Designing a Minibinder for a Bacterial Cytochrome c

The target is a bacterial cytochrome c: MTRHVVTLALLLASPLAFAQDQGKALYTANCMACHGAKGDGNGPAAIALDPKPRSFSDAAFWEGKTNEDIKKVIKTGKPGTAMAPFPQLSDADVAALTTYLRTFEPKP

The starting design is a 79-residue minibinder: MKKEYRAMMSKMMSIAGAAFSKHNKRHGGPNPAAQELFDEMEELYNKYGLSEKPDENDEEIMEEFIDLFKKFIEILKKQ

Modelled complex:
Amino acid sequence: MTRHVVTLALLLASPLAFAQDQGKALYTANCMACHGAKGDGNGPAAIALDPKPRSFSDAAFWEGKTNEDIKKVIKTGKPGTAMAPFPQLSDADVAALTTYLRTFEPKP
Amino acid sequence: MKKEYRAMMSKMMSIAGAAFSKHNKRHGGPNPAAQELFDEMEELYNKYGLSEKPDENDEEIMEEFIDLFKKFIEILKKQ
């Protein structure tokens, strides 16, 4: 009788996979309309925005950028632009979103 | 509709509404073609964007909404 195999499979659902999905889900909900699925600043709402949304595919953007720099922009926005603050996002949400944004950074 | 798509549609409706309000003030009232597109976007939002029930057509509905949004913004920019 292999009853232990079924029970073990249910207990191996990874909270790490949930956290990675959370970053992508947060990006889709809060960022993709403007920044695009590719992070290139060409989201479907971008044609309504001036200045154009930041491209995360631009290596120059990432030069000298720490995760704390990214988190600050998410929380406070960029005054004078359509990039509004997201004060409703928890620190954990902002951290997950920042990790997801790093996936757009070009590799040398 | 998936939670992420509902949030995206809601954000785009907010952007469209703000642009429309600003345009209408500047021009003394709505462009009829822009009003029609705005009403179509609002209809999709009310029918699908407020429903928590996922649908296999959610991506197709979102694509239609995005097309309406782009046409709407293009009309506002022509004036």

The target site consists of A25, T28, A29, N30, M32, A33, C34, I47 and A48 in helices and P44, A45 and L49 in loops, a largely nonpolar surface rich in alanine. The binder meets it with E4, Y5, A7, M8 and M12 from helix 1 and I66, F69, K70, I73 and K77 from helix 3. Each mutant is made from the best design so far and compared with it. All structures and outcomes here are computed, and none has been confirmed by experiment.

In your opinion, does A7G+S14G+K70Q push the binder's predicted affinity up or down? Up. In helix 3, K70 lies against target P44 and I47, while Q70 keeps I47 and hydrogen-bonds to the P44 backbone. In helix 1, G7 only grazes target A29, where A7 rested, and position 14 stays off the interface. Binder M8 gains a backbone-to-backbone hydrogen bond with A29, and M12 reaches target A45. Glycine may let the helix settle closer, though no change is tested alone. All three are kept.

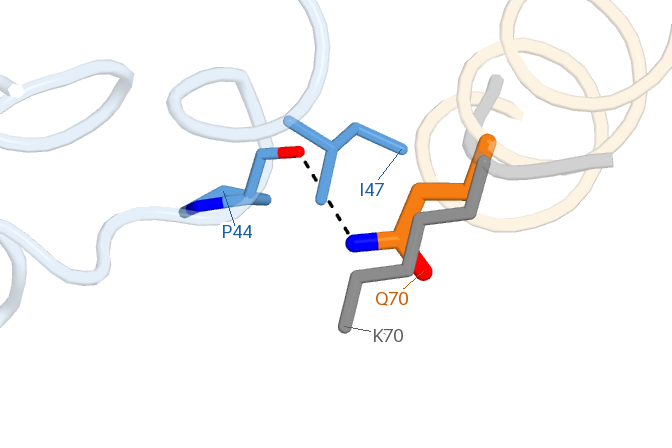
K70Q beside target P44 and I47, with the old side chain gray, the new one orange and target residues blue. In every panel, a dashed line is a polar contact in that particular model; the text counts only contacts that most of the models share.

Tell me plainly: does K11I+M13F+G17S help or harm predicted binding? It helps. K11 in helix 1 only brushes target N30, A33 and F86, whereas I11 sits firmly against N30. A compact nonpolar side chain plausibly fits here better than a flexible, charged one. Positions 13 and 17 have no lasting target contact before or after, but could contribute indirectly. All three carry forward.

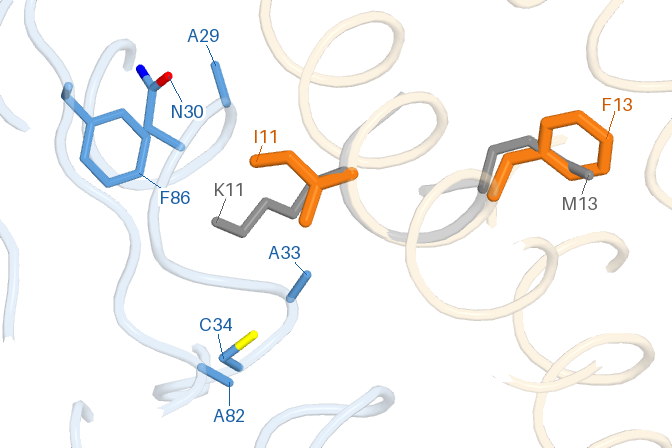
K11I and M13F, with target A29, N30, A33, C34, A82 and F86.

If E4Q+M8L went into the binder, would the modelled complex be more or less stable? Much less stable. E4 lies against target A25 and T28, and M8 against A33 and P44. The mutant cannot be placed reliably, so its contacts are unknown. Losing the charge at 4 or branching the side chain at 8 could be responsible. Both changes are dropped.

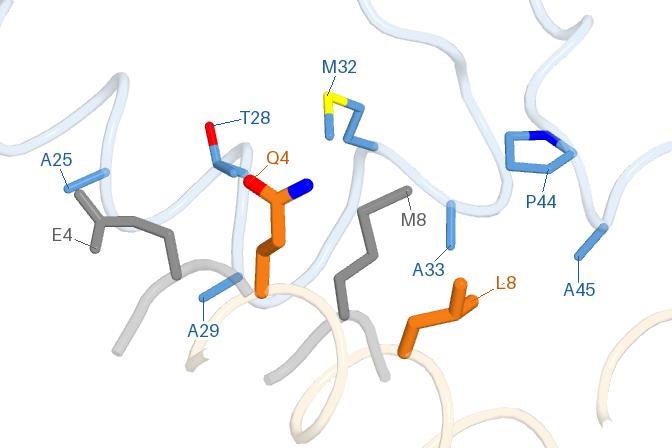
M8L and E4Q, with target A25, T28, A29, M32, A33, P44 and A45.

Which way would you expect K3R+G7T+K77E to move the computed affinity? Sharply down. K3 and G7 skim target A29, and K77 hydrogen-bonds to the target's I47 backbone. No dependable binding arrangement emerges. Threonine may crowd A29, and glutamate cannot donate a hydrogen bond as lysine does. The mutant is set aside.

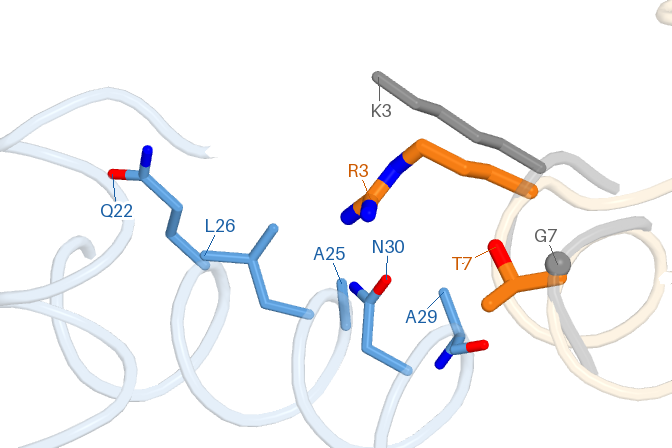
K3R and G7T laid onto the earlier design's pose, near target A25, L26, A29 and N30.

Does M12V+E74L help or harm binding in the prediction? It harms it greatly. M12 spans target A33, P44 and A45, but the shorter V12 only grazes the two alanines, and binder M8 loses P44 too. In helix 3, L74 gives up the faint contact of E74 with target I47. Valine's short reach seems the likelier problem. Neither change is kept.

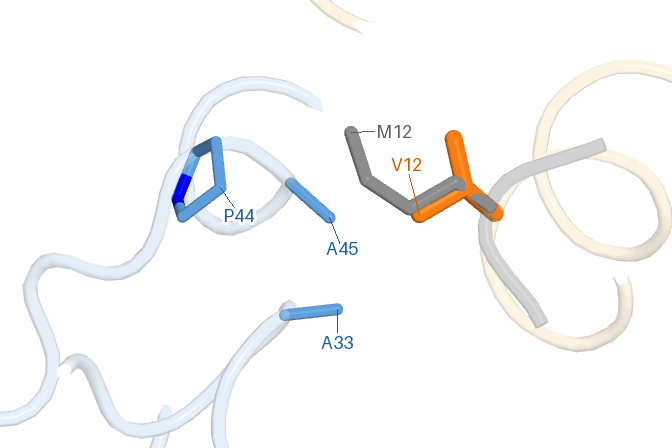
M12V, with target A33, P44 and A45.

With K3A+E74L+K78A, is the predicted complex more or less stable? More stable. A3 brushes target A29 as K3 did, L74 again loses the faint I47 contact, and position 78 stays clear of the target. These contacts do not explain the gain. Since E74L is tolerated here, M12V probably caused the previous loss. This becomes the best design so far.

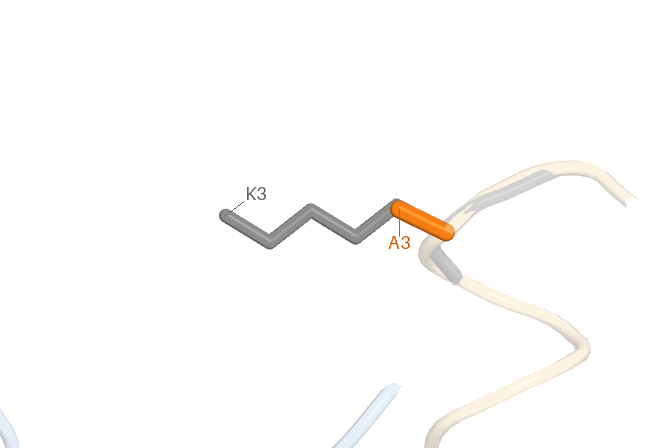
K3A, with no target residue close enough to be drawn.

Would you say E4L+M12I+K77D raises or lowers predicted affinity? It lowers it steeply. The mutant has no trustworthy placement after altering the contacts of E4 with target A25 and T28, M12 with A33, P44 and A45, and K77 with I47. Isoleucine, like valine, branches near the backbone and may lack methionine's reach, but the blame cannot be divided. All three are discarded.

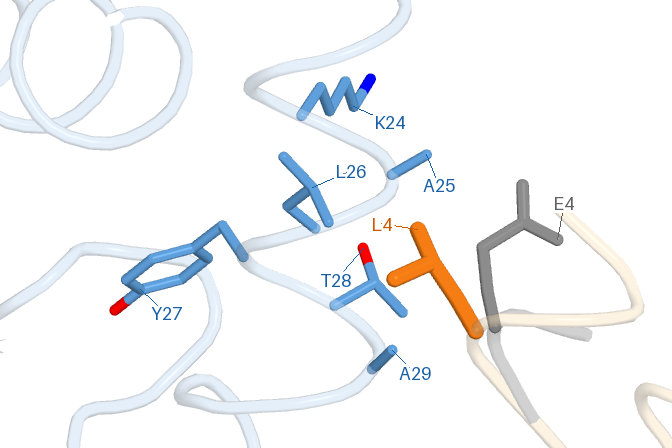
E4L laid onto the earlier design's pose, near target A25, T28 and A29.

Is M8D+I15M a help or a harm to modelled binding? A serious harm. D8 keeps target A33 but loses P44 and the backbone bond to A29. Binder E4 also loses target A25, and M12 loses A33. Further along helix 1, I15 only skims target C34, A45, A48 and L49, while M15 settles against A45 and L49, and binder L74 picks up target I47. Those gains apparently cannot offset a short, charged side chain on a nonpolar patch. The pair is rejected.

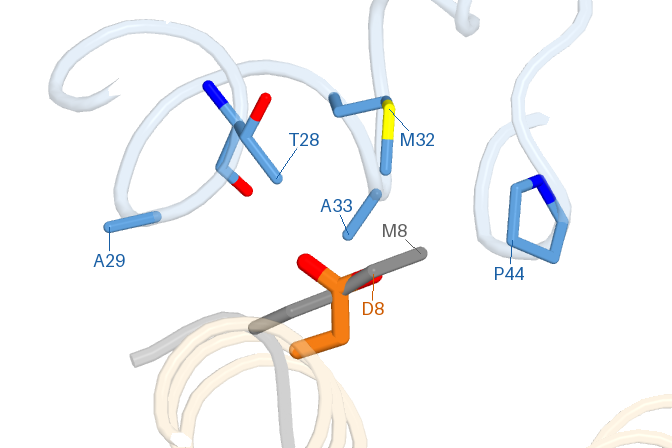
M8D, with target T28, A29, M32, A33 and P44.

Would E4D+Q70F leave the computed complex more or less stable? Far less stable, with no clear docking position. Aspartate keeps the charge of E4 but may be too short for target A25 and T28. Phenylalanine adds bulk beside target I47 and lacks the amide with which Q70 bonds to the P44 backbone. Neither change stays.

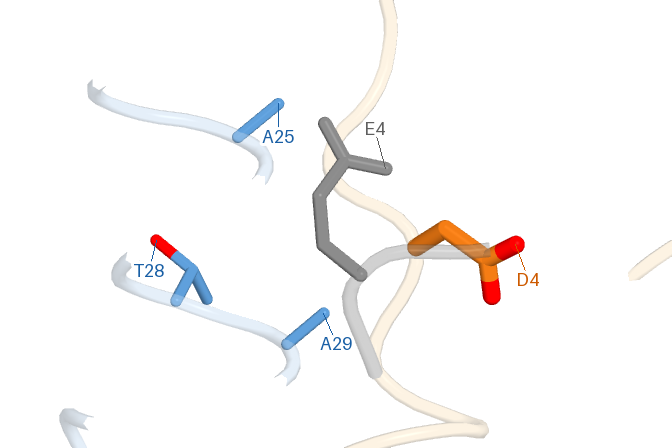
E4D laid onto the earlier design's pose, with target A25, T28 and A29.

What is your view: does M8H+K77E send predicted affinity up or down? Far down, and the binder's position becomes uncertain. Histidine puts a rigid polar ring where M8 meets target A33 and P44, while E77 again removes the donor to the target's I47 backbone. Either might suffice, and both are dropped.

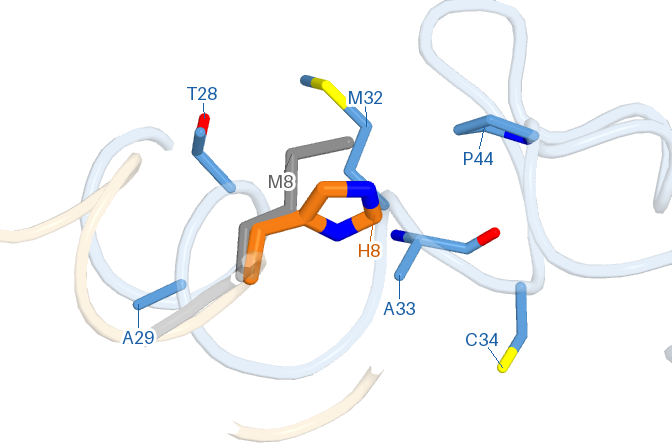
M8H laid onto the earlier design's pose, near target A29, M32, A33 and P44.

Put plainly, does A3M+M8L+Q70N help or harm computed binding? It harms it badly, leaving no reliable model of the interface. A3 has only a glancing contact with target A29. Leucine at 8 features in a second large loss, hinting that being nonpolar is not enough there, and asparagine may hold its amide too far from target P44. None is adopted.

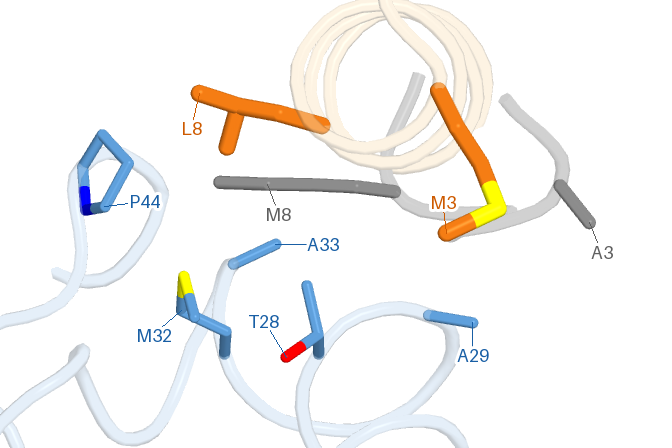
M8L and A3M, with target T28, A29, M32, A33 and P44.

If the binder took on K2S+H23S, would the predicted complex gain or lose stability? It would gain. Position 2, in a loop, and position 23, in helix 1, make no lasting target contact before or after, so the effect is presumably indirect. Both changes are kept, and in this design binder M8 also touches target M32.

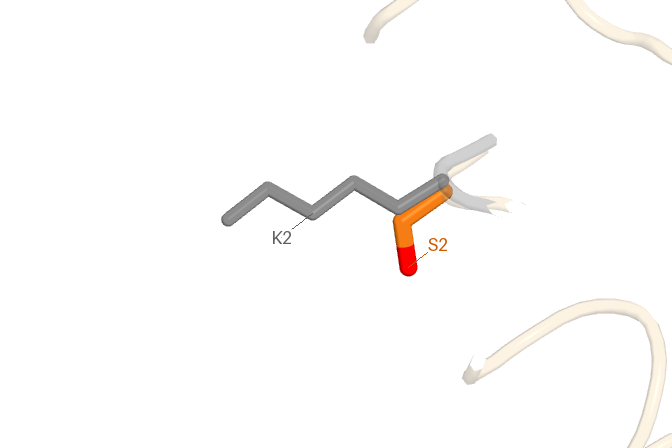
K2S, with no target residue near enough to be drawn.

Do you expect M8Y+I15R+Q70M to lift or lower the modelled affinity? It lowers it greatly, and no convincing complex forms. Tyrosine may be too bulky where M8 fits against target M32, A33 and P44. Arginine brings charge toward the nonpolar C34, A45, A48 and L49 of the target, and methionine cannot reproduce the Q70 bond to P44. The mutant is discarded.

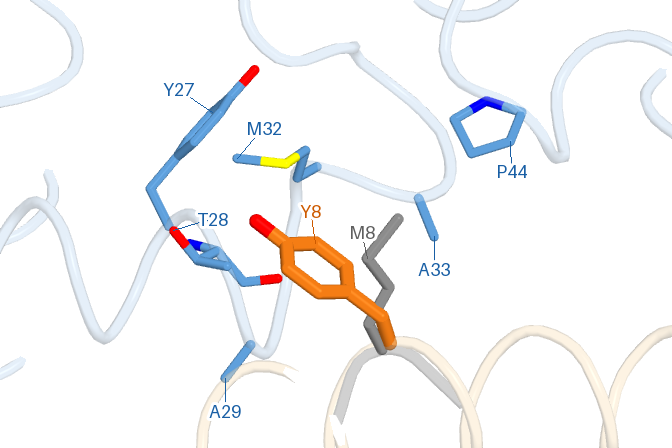
M8Y laid onto the earlier design's pose, near target T28, A29, M32, A33 and P44.

Does F69L+Q70I+K77R work for or against predicted binding? Strongly against, with the docking left unresolved. All three changes lie in helix 3. Leucine offers less surface than F69 to target A45 and A48, and isoleucine cannot make the side-chain bond to P44. Arginine could still donate to the target's I47 backbone, so its share is unclear. None carries forward.

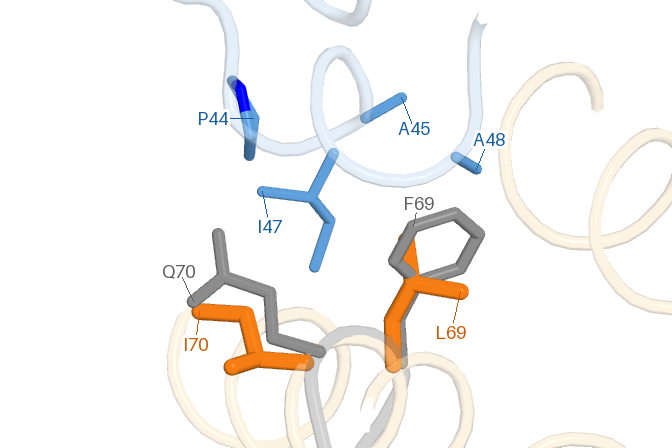
Q70I and F69L laid onto the earlier design's pose, with target P44, A45, I47 and A48.

Would the modelled complex be more or less stable with E4I+I11Y+I66L? Much less stable, and it has no dependable geometry. The changes disturb E4 against target A25 and T28, I11 against N30, and I66 against P44. Isoleucine removes a charge, tyrosine adds bulk and leucine shifts a branch, any of which could spoil a close fit. All are dropped.

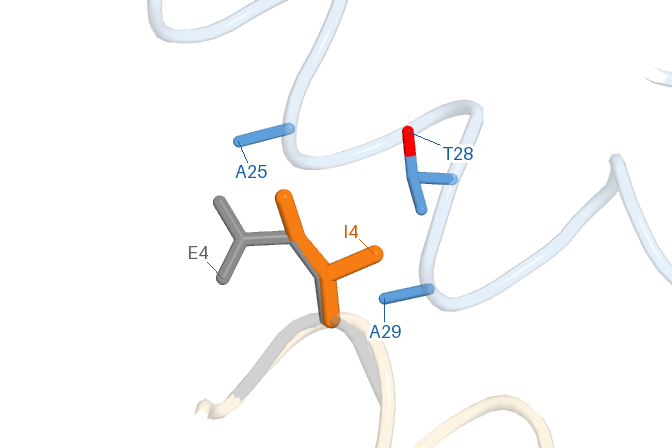
E4I laid onto the earlier design's pose, with target A25, T28 and A29.

In your judgment, does E43K+Y48R move predicted affinity up or down? Neither direction, it seems. Both positions are in binder helix 2 and stay away from the target. Binder M8 trades target A33 and P44 for T28 at no evident cost, so individual contacts are an imperfect guide. The best design so far is unchanged.

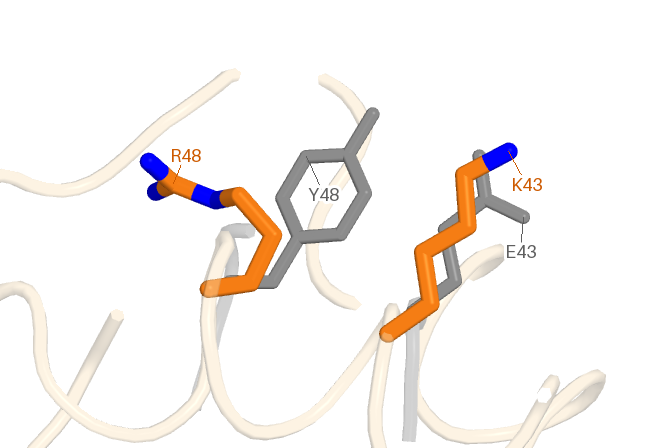
E43K and Y48R, with no target residue close enough to be drawn.

Does E4I+I11F+K77L help or harm the binder's predicted binding? It harms it severely, and the binder cannot be positioned with confidence. Isoleucine again replaces E4 beside target A25 and T28, an aromatic ring again replaces I11 beside N30, and leucine cannot supply the K77 bond to the I47 backbone. More nonpolar surface is evidently not enough. The mutant is rejected.

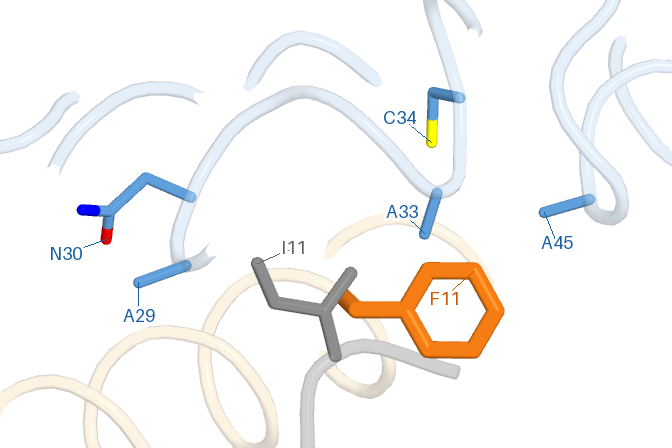
I11F, with target A29, N30, A33, C34 and A45.

The best design overall combines K2S+K3A+A7G+K11I+M13F+S14G+G17S+H23S+K70Q+E74L+K78A. It is predicted to bind far better than the starting design, with a confidently modelled interface.

Its sequence is: MSAEYRGMMSIMFGIASAAFSKSNKRHGGPNPAAQELFDEMEELYNKYGLSEKPDENDEEIMEEFIDLFQKFILILKAQ

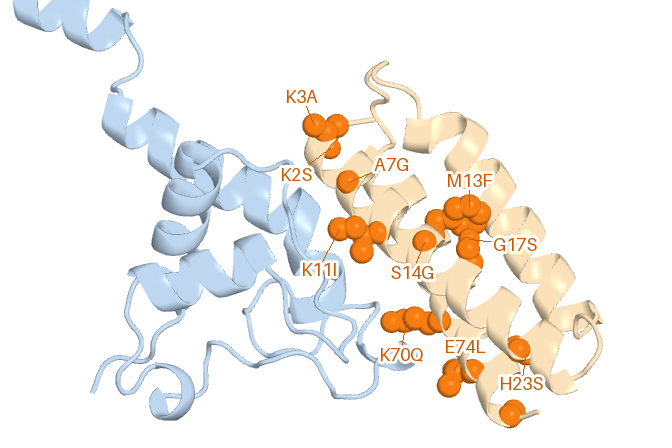
The whole final complex, with the target pale blue, the binder pale orange and side chains that differ from the start as orange spheres.

For this target, the predictions favor close nonpolar packing supported by hydrogen bonds to its backbone. In binder helix 1, they favor flexible, unbranched methionines at 8 and 12 over target A33 and P44, glutamate at 4 against A25 and T28, tiny glycine at 7 beside A29, and isoleucine at 11 against N30. In helix 3, they favor nonpolar I66, F69 and I73 covering the target's P44, A45, I47 and A48, with the donors Q70 and K77 reaching the backbones of P44 and I47.

The predictions argue against branched, charged or ring-shaped replacements for M8, branched ones for M12, aromatics at 11, and replacing E4, Q70 or K77. Every mutant here carries several changes, so these preferences are inferences from recurring patterns.